# Side-chain edits in a minibinder against an EVE domain protein

The starting design was a helical minibinder of 64 residues, modeled against an EVE domain-containing protein from Chlorobiales. All structures and binding effects described here were predicted by computation, not measured.

Target sequence: MNFFLLKTEPDDYNIDALARDGETLWDGVENALALKHLRAVKKGDKCFIYHTGKEKRIVGLAEAVADASNEKDATCQLKFLEKFATPLSLAEMKNIDVFQAFELLRLPRLSVMPVPAAIVQEILKRVR

Starting design: NNYTMEELVEIAEEKIKIVVEEKKEAGESEEEVKSHEKLALDNVEYFKEEGDKEGLIKYIRELQ

Backbone model:
Amino acid sequence: MNFFLLKTEPDDYNIDALARDGETLWDGVENALALKHLRAVKKGDKCFIYHTGKEKRIVGLAEAVADASNEKDATCQLKFLEKFATPLSLAEMKNIDVFQAFELLRLPRLSVMPVPAAIVQEILKRVR
Amino acid sequence: NNYTMEELVEIAEEKIKIVVEEKKEAGESEEEVKSHEKLALDNVEYFKEEGDKEGLIKYIRELQ
Repeated sequence: MNFFLLKTEPDDYNIDALARDGETLWDGVENALALKHLRAVKKGDKCFIYHTGKEKRIVGLAEAVADASNEKDATCQLKFLEKFATPLSLAEMKNIDVFQAFELLRLPRLSVMPVPAAIVQEILKRVR
Repeated sequence: NNYTMEELVEIAEEKIKIVVEEKKEAGESEEEVKSHEKLALDNVEYFKEEGDKEGLIKYIRELQ
């Protein structure tokens, strides 16, 4: 079981919408590296939801209910798991050593990325 | 330390051109190269808009 991070613009689709819908098809990913990461998502993998724009925070958790499509325009069906009581901001992460290697910080315009286990543990410690 | 933000952006853009040419010579598809170039330029613009010189310096160092 692996973790990923997925970005969304909260004015377009946010964690509350995902919670209300229960499930959604994560689509519209265009960048080749982001698509490569999305195609690696397997059933049961977890996905952090990150709000872009002015928020810049990790706000919740979803789970892949099937393997991501292996097509050029990859998509993934996700179910809502959790809205975090204490979202974790990009500004906070920039001040914590373990996050310095995190692709979220290194490639700020990348919309889909894997989250290494040490970073997963640090995120979950701070958001719960 | 001695570079302005605009000088850093120019350095990054020049390195991106080199990386793009290397990917073309290595046989990557035009679509993949274009996607990589767009993401790279978008990242440079992000650091510029944020005024984040240190982030941009790290980004330039790691460009590939």

The binder's second helix supplied most of the interface. Its Leu39, Asp42, Asn43, Tyr46 and Phe47 lay along the target loop from Leu107 to Leu110, while its Ser35 hydrogen-bonded to target Asn31 and Ala32. From the third helix, Tyr59 rested on target Leu107. Binder Glu31, Glu50 and Glu62 formed salt bridges with target Lys72, Lys56 and Arg106, respectively.

Each design was made from, and compared with, the best one so far, called the template.

## 1. K58R and E62D

One would expect the K58R and E62D design to bind more tightly than the starting template. In the third helix, Lys58 had grazed target Gln100, whereas Arg58 lay near the similarly charged target Arg106. The shorter Asp62 kept the salt bridge to that arginine. These contacts did not explain the gain, and neither edit could be credited alone. Both were carried forward.

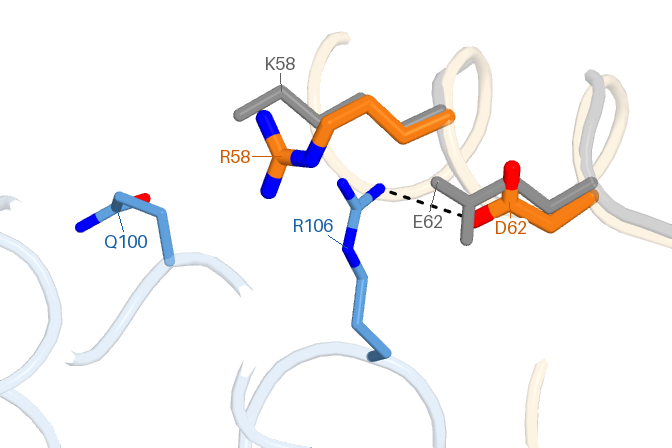
K58R and E62D, with old side chains in gray, new ones in orange, and target Gln100 and Arg106 in blue. Dashes in these pictures mark polar contacts in a single prediction; the text follows the consensus of the predictions, so the two can differ.

## 2. D42W

For D42W, the predicted verdict was a severely impaired binder. Asp42 had lain against target Arg109, but the tryptophan design could not be placed reliably. A bulky, neutral ring probably made a poor substitute for a small acid beside that positive charge. The template was unchanged.

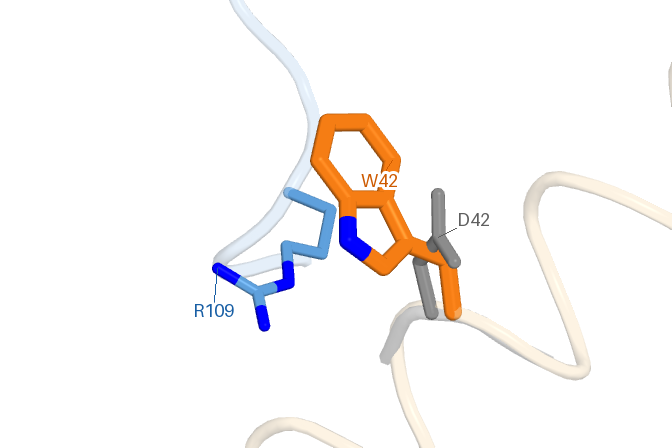
D42W beside target Arg109.

## 3. E31N and D42E

Modeling suggested that, upon E31N and D42E, the binder retained about the same affinity. The salt bridge from Glu31 to target Lys72 gave way to a glancing contact, while Glu42 stayed against target Arg109. Unless the edits offset each other, that bridge was dispensable and either acid suited position 42. Neither edit was kept.

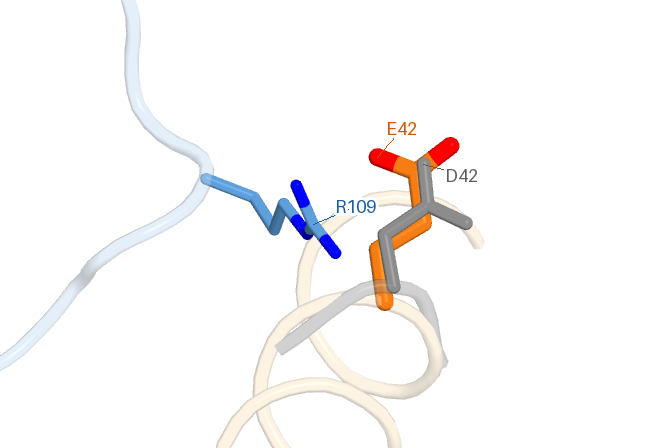
D42E beside target Arg109.

## 4. F47V

The F47V design was expected to bind far more weakly than the template and was discarded. Phe47 had rested on target Pro108, and with valine no dependable binding mode emerged. Aromatic rings stack well on proline, and a short, branched side chain probably could not cover the same surface.

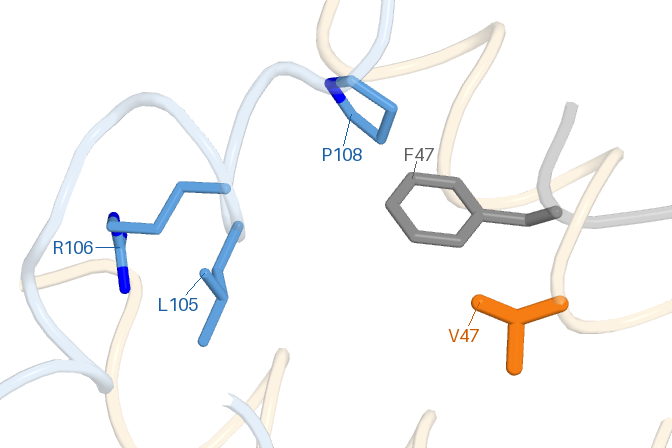
F47V with target Leu105, Arg106 and Pro108.

## 5. N43M

The computed verdict on N43M was a greatly weakened binder. Asn43 had nestled against target Leu107, Pro108 and Arg109 and hydrogen-bonded to the arginine's backbone. A methionine side chain cannot reproduce that bond, which may explain why the complex became uncertain. Asparagine was retained.

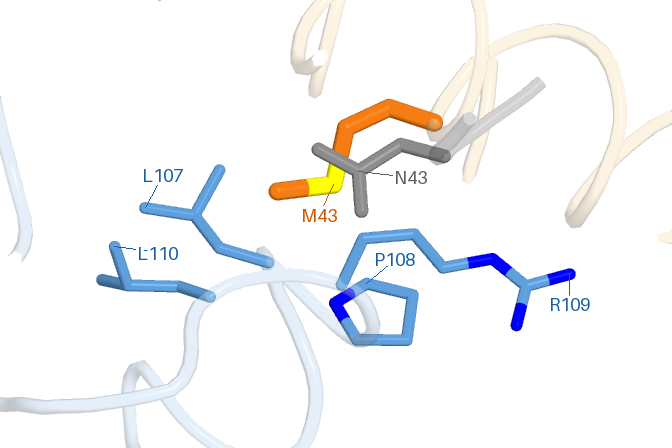
N43M with the target loop from Leu107 to Leu110.

## 6. F47W and E50Q

Modeling indicated that, with F47W and E50Q, the binder lost much of its affinity. In the template, Phe47 met target Pro108 and Glu50 paired with target Lys56; the edited binder had no convincing placement. The larger ring, the missing charge or both could have been responsible, and both edits were dropped.

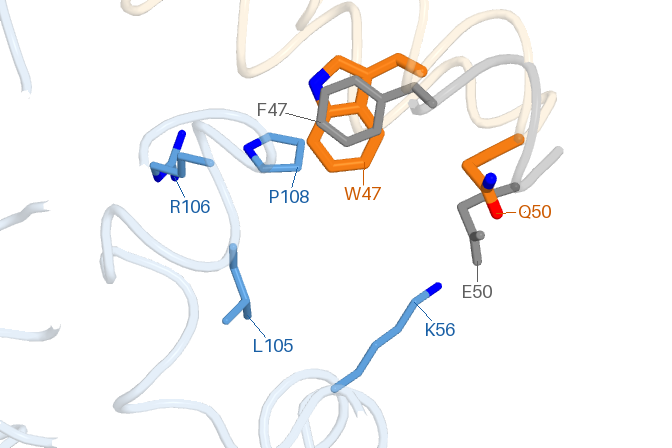
F47W and E50Q with target Lys56, Leu105, Arg106 and Pro108.

## 7. F47M

One would expect the F47M design to bind much less tightly than the template. No trustworthy arrangement replaced the one that set Phe47 on target Pro108. Methionine is hydrophobic and similar in size, but flexible, suggesting that the flat, rigid ring mattered. Phenylalanine stayed.

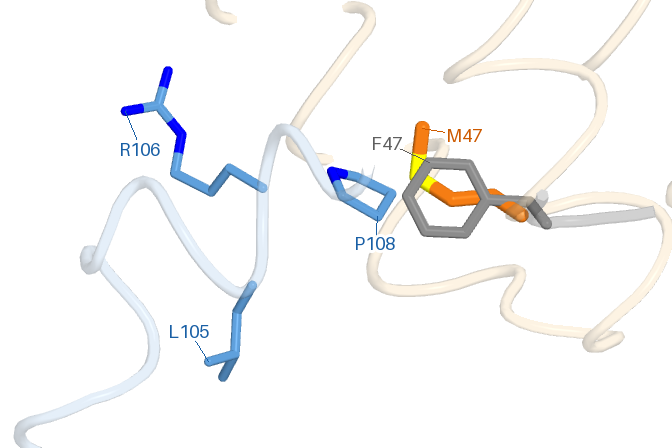
F47M with target Leu105, Arg106 and Pro108.

## 8. D42V

For D42V, the prediction was a badly impaired binder, and the edit was rejected. Valine removed the acid beside target Arg109 and left the binder's position unresolved. Since small and large hydrophobic residues both fared poorly while glutamate appeared tolerated, charge probably mattered more here than size.

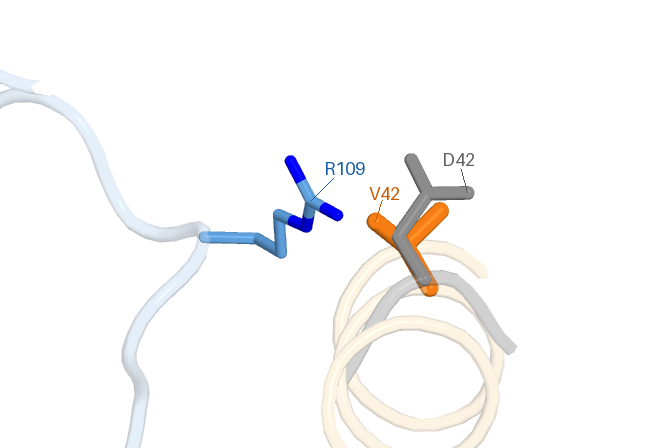
D42V beside target Arg109.

## 9. S35D

Upon S35D, modeling suggested, the binder lost affinity. Ser35 had hydrogen-bonded to target Asn31 and the backbone of target Ala32, whereas Asp35 merely leaned on the alanine. The larger carboxylate, which cannot donate a hydrogen bond, apparently disturbed this close polar fit. Serine was kept.

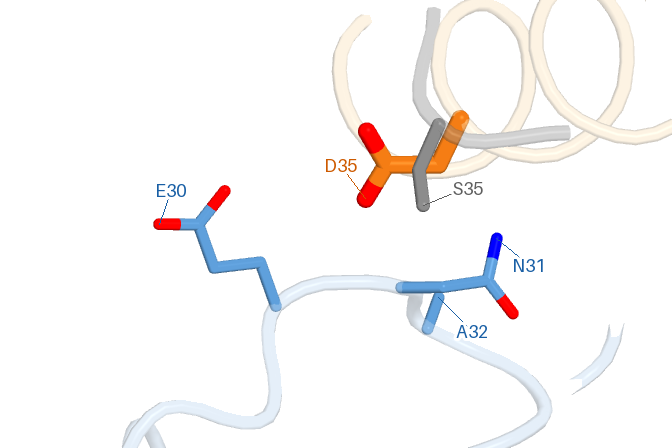
S35D with target Glu30, Asn31 and Ala32.

## 10. F47Y

The F47Y design was expected to bind far more weakly than the template and was set aside. Tyrosine preserved the ring that had covered target Pro108, yet no reliable complex was obtained. The site may have lacked room or a partner for the added hydroxyl. Together with the other replacements, this pointed to a close fit around phenylalanine.

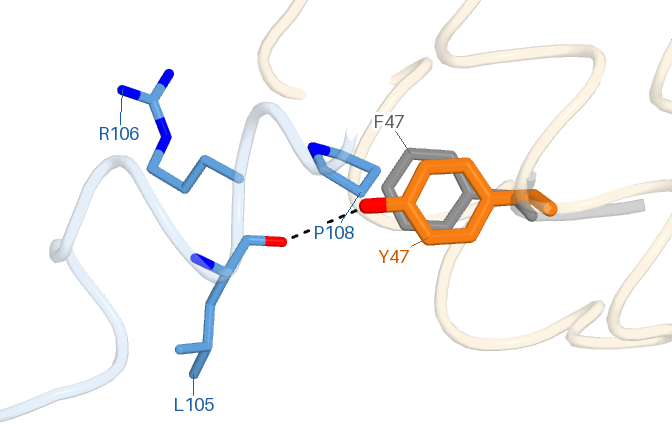
F47Y with target Leu105, Arg106 and Pro108.

## 11. L39D

The modeled verdict on L39D was a much poorer binder. Leu39 had fitted against target Asn31, Arg109 and Leu110, whereas the aspartate design found no well-defined position. Despite the nearby arginine, a short acid probably sacrificed nonpolar contact and was costly to shield from water. The template kept leucine.

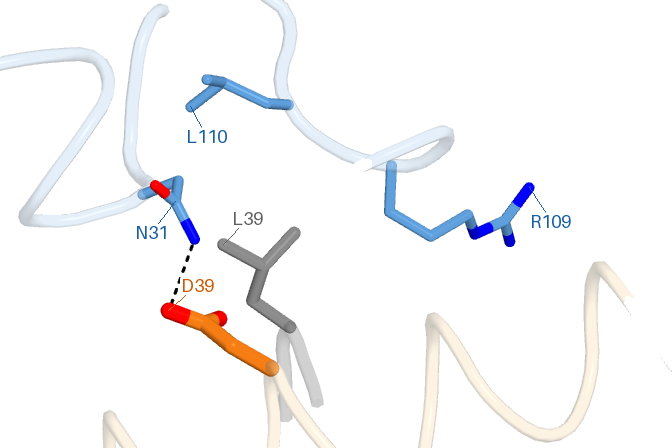
L39D with target Asn31, Arg109 and Leu110.

## 12. H36A

Modeling suggested that, upon H36A, the binder gained affinity. Neither His36 nor Ala36 touched the target consistently, so the contacts offered no explanation. Alanine favors helices and may have steadied the second helix next to Ser35. The edit joined the template.

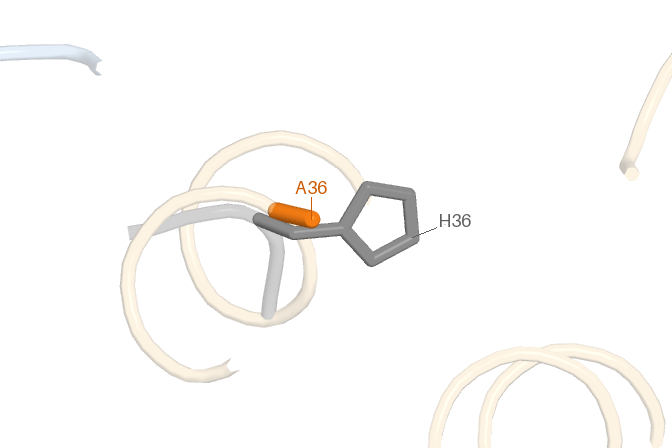
H36A, with no target residue close enough to be drawn.

## 13. Y46F

One would expect the Y46F design to bind more tightly than the template. Tyr46 had lain on target Pro108 and Arg109; Phe46 kept both contacts and also reached target Lys56 and Leu90. Losing the hydroxyl plausibly let the ring settle against more nonpolar surface. This design became the template.

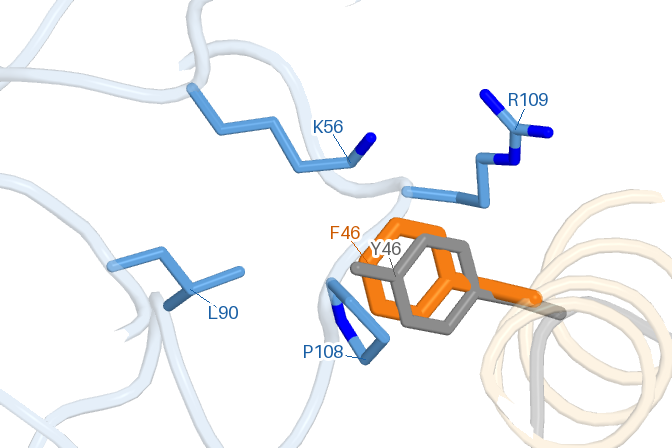
Y46F with target Lys56, Leu90, Pro108 and Arg109.

## 14. L39V and E49L

For L39V with E49L, the predicted verdict was severe impairment. In the template, Leu39 sat against target Asn31, Arg109 and Leu110, and Glu49 formed a salt bridge with the same arginine. The edited binder could not be positioned with any certainty. Reduced packing, the missing bridge or both may have been to blame, and neither edit was adopted.

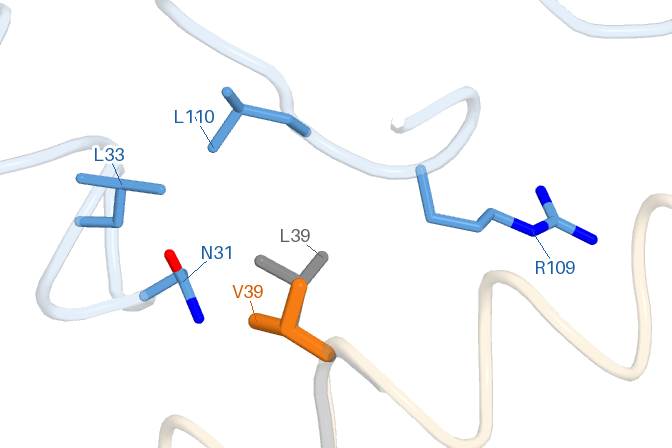
L39V, laid onto the template's pose, with target Asn31, Leu33, Arg109 and Leu110.

## 15. E13K and K24I

Modeling indicated that, with E13K and K24I, affinity stayed about the same. Both positions lay in the first helix and made no persistent target contact before or after, consistent with the neutral result. The template remained as it was.

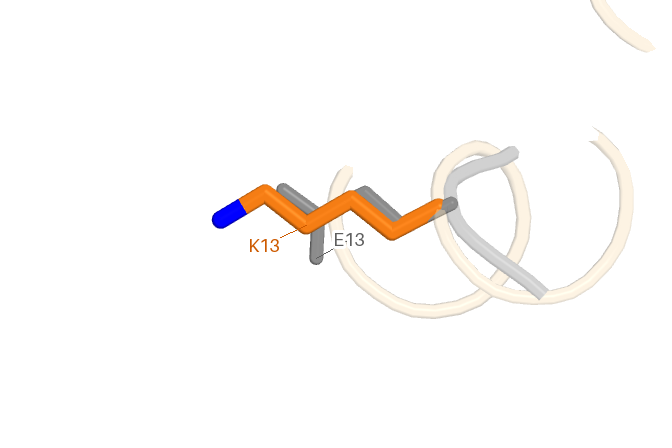
E13K, with no target residue near enough to be shown.

## 16. R58E

The R58E design was expected to bind more weakly than the template. Arg58 had lain against target Arg106 despite their like charges, and Glu58 formed a salt bridge with it, so simple charge pairing did not explain the loss. Arginine side chains can stack, and a new acid might also have repelled binder Asp62, but both ideas remained conjecture. Arg58 was retained.

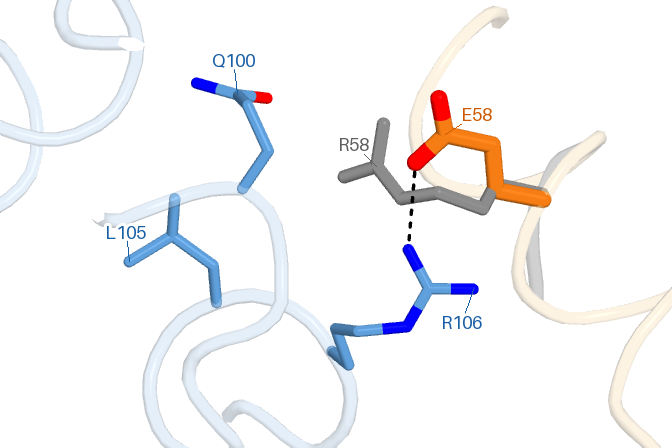
R58E with target Gln100, Leu105 and Arg106.

## The final design and the target's preferences

The best design was design 13, which carried H36A, Y46F, K58R and E62D. It was predicted to bind far better than the starting design, with a confidently modeled interface.

Final design: NNYTMEELVEIAEEKIKIVVEEKKEAGESEEEVKSAEKLALDNVEFFKEEGDKEGLIRYIRDLQ

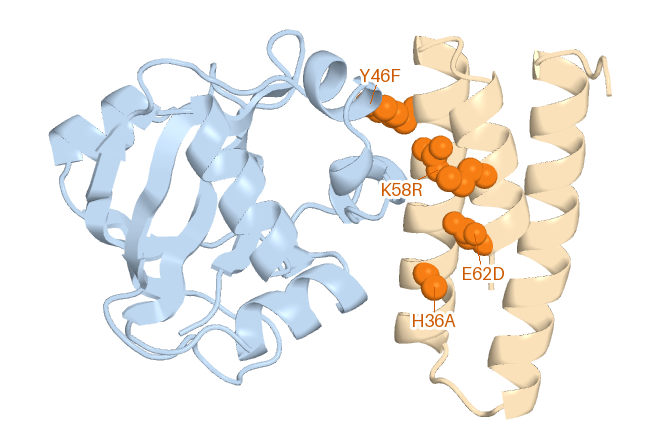
The whole final complex, with the target in pale blue, the binder in pale orange, and side chains that differ from the start as orange spheres.

The predictions favored a helix fitted closely to the target loop from Leu107 to Leu110. On the binder, this meant leucine at 39 and phenylalanine at 46 and 47 for nonpolar packing, serine at 35 and asparagine at 43 for hydrogen bonds, and an acid at 42 beside target Arg109. Alanine was preferred to histidine at 36, without steady target contact.

Around this core, binder Glu49, Glu50, Asp52 and Asp62 paired with target Arg109, Lys56, Lys94 and Arg106, respectively, and binder Tyr59 rested on target Leu107, although none of these contacts was tested alone. Salt bridges were not uniformly valuable: that of binder Glu31 appeared dispensable, and arginine outperformed glutamate at 58. The predictions argued against aspartate at 35 and, most strongly, against replacing Phe47 or placing an acid at 39, a hydrophobic residue at 42 or methionine at 43.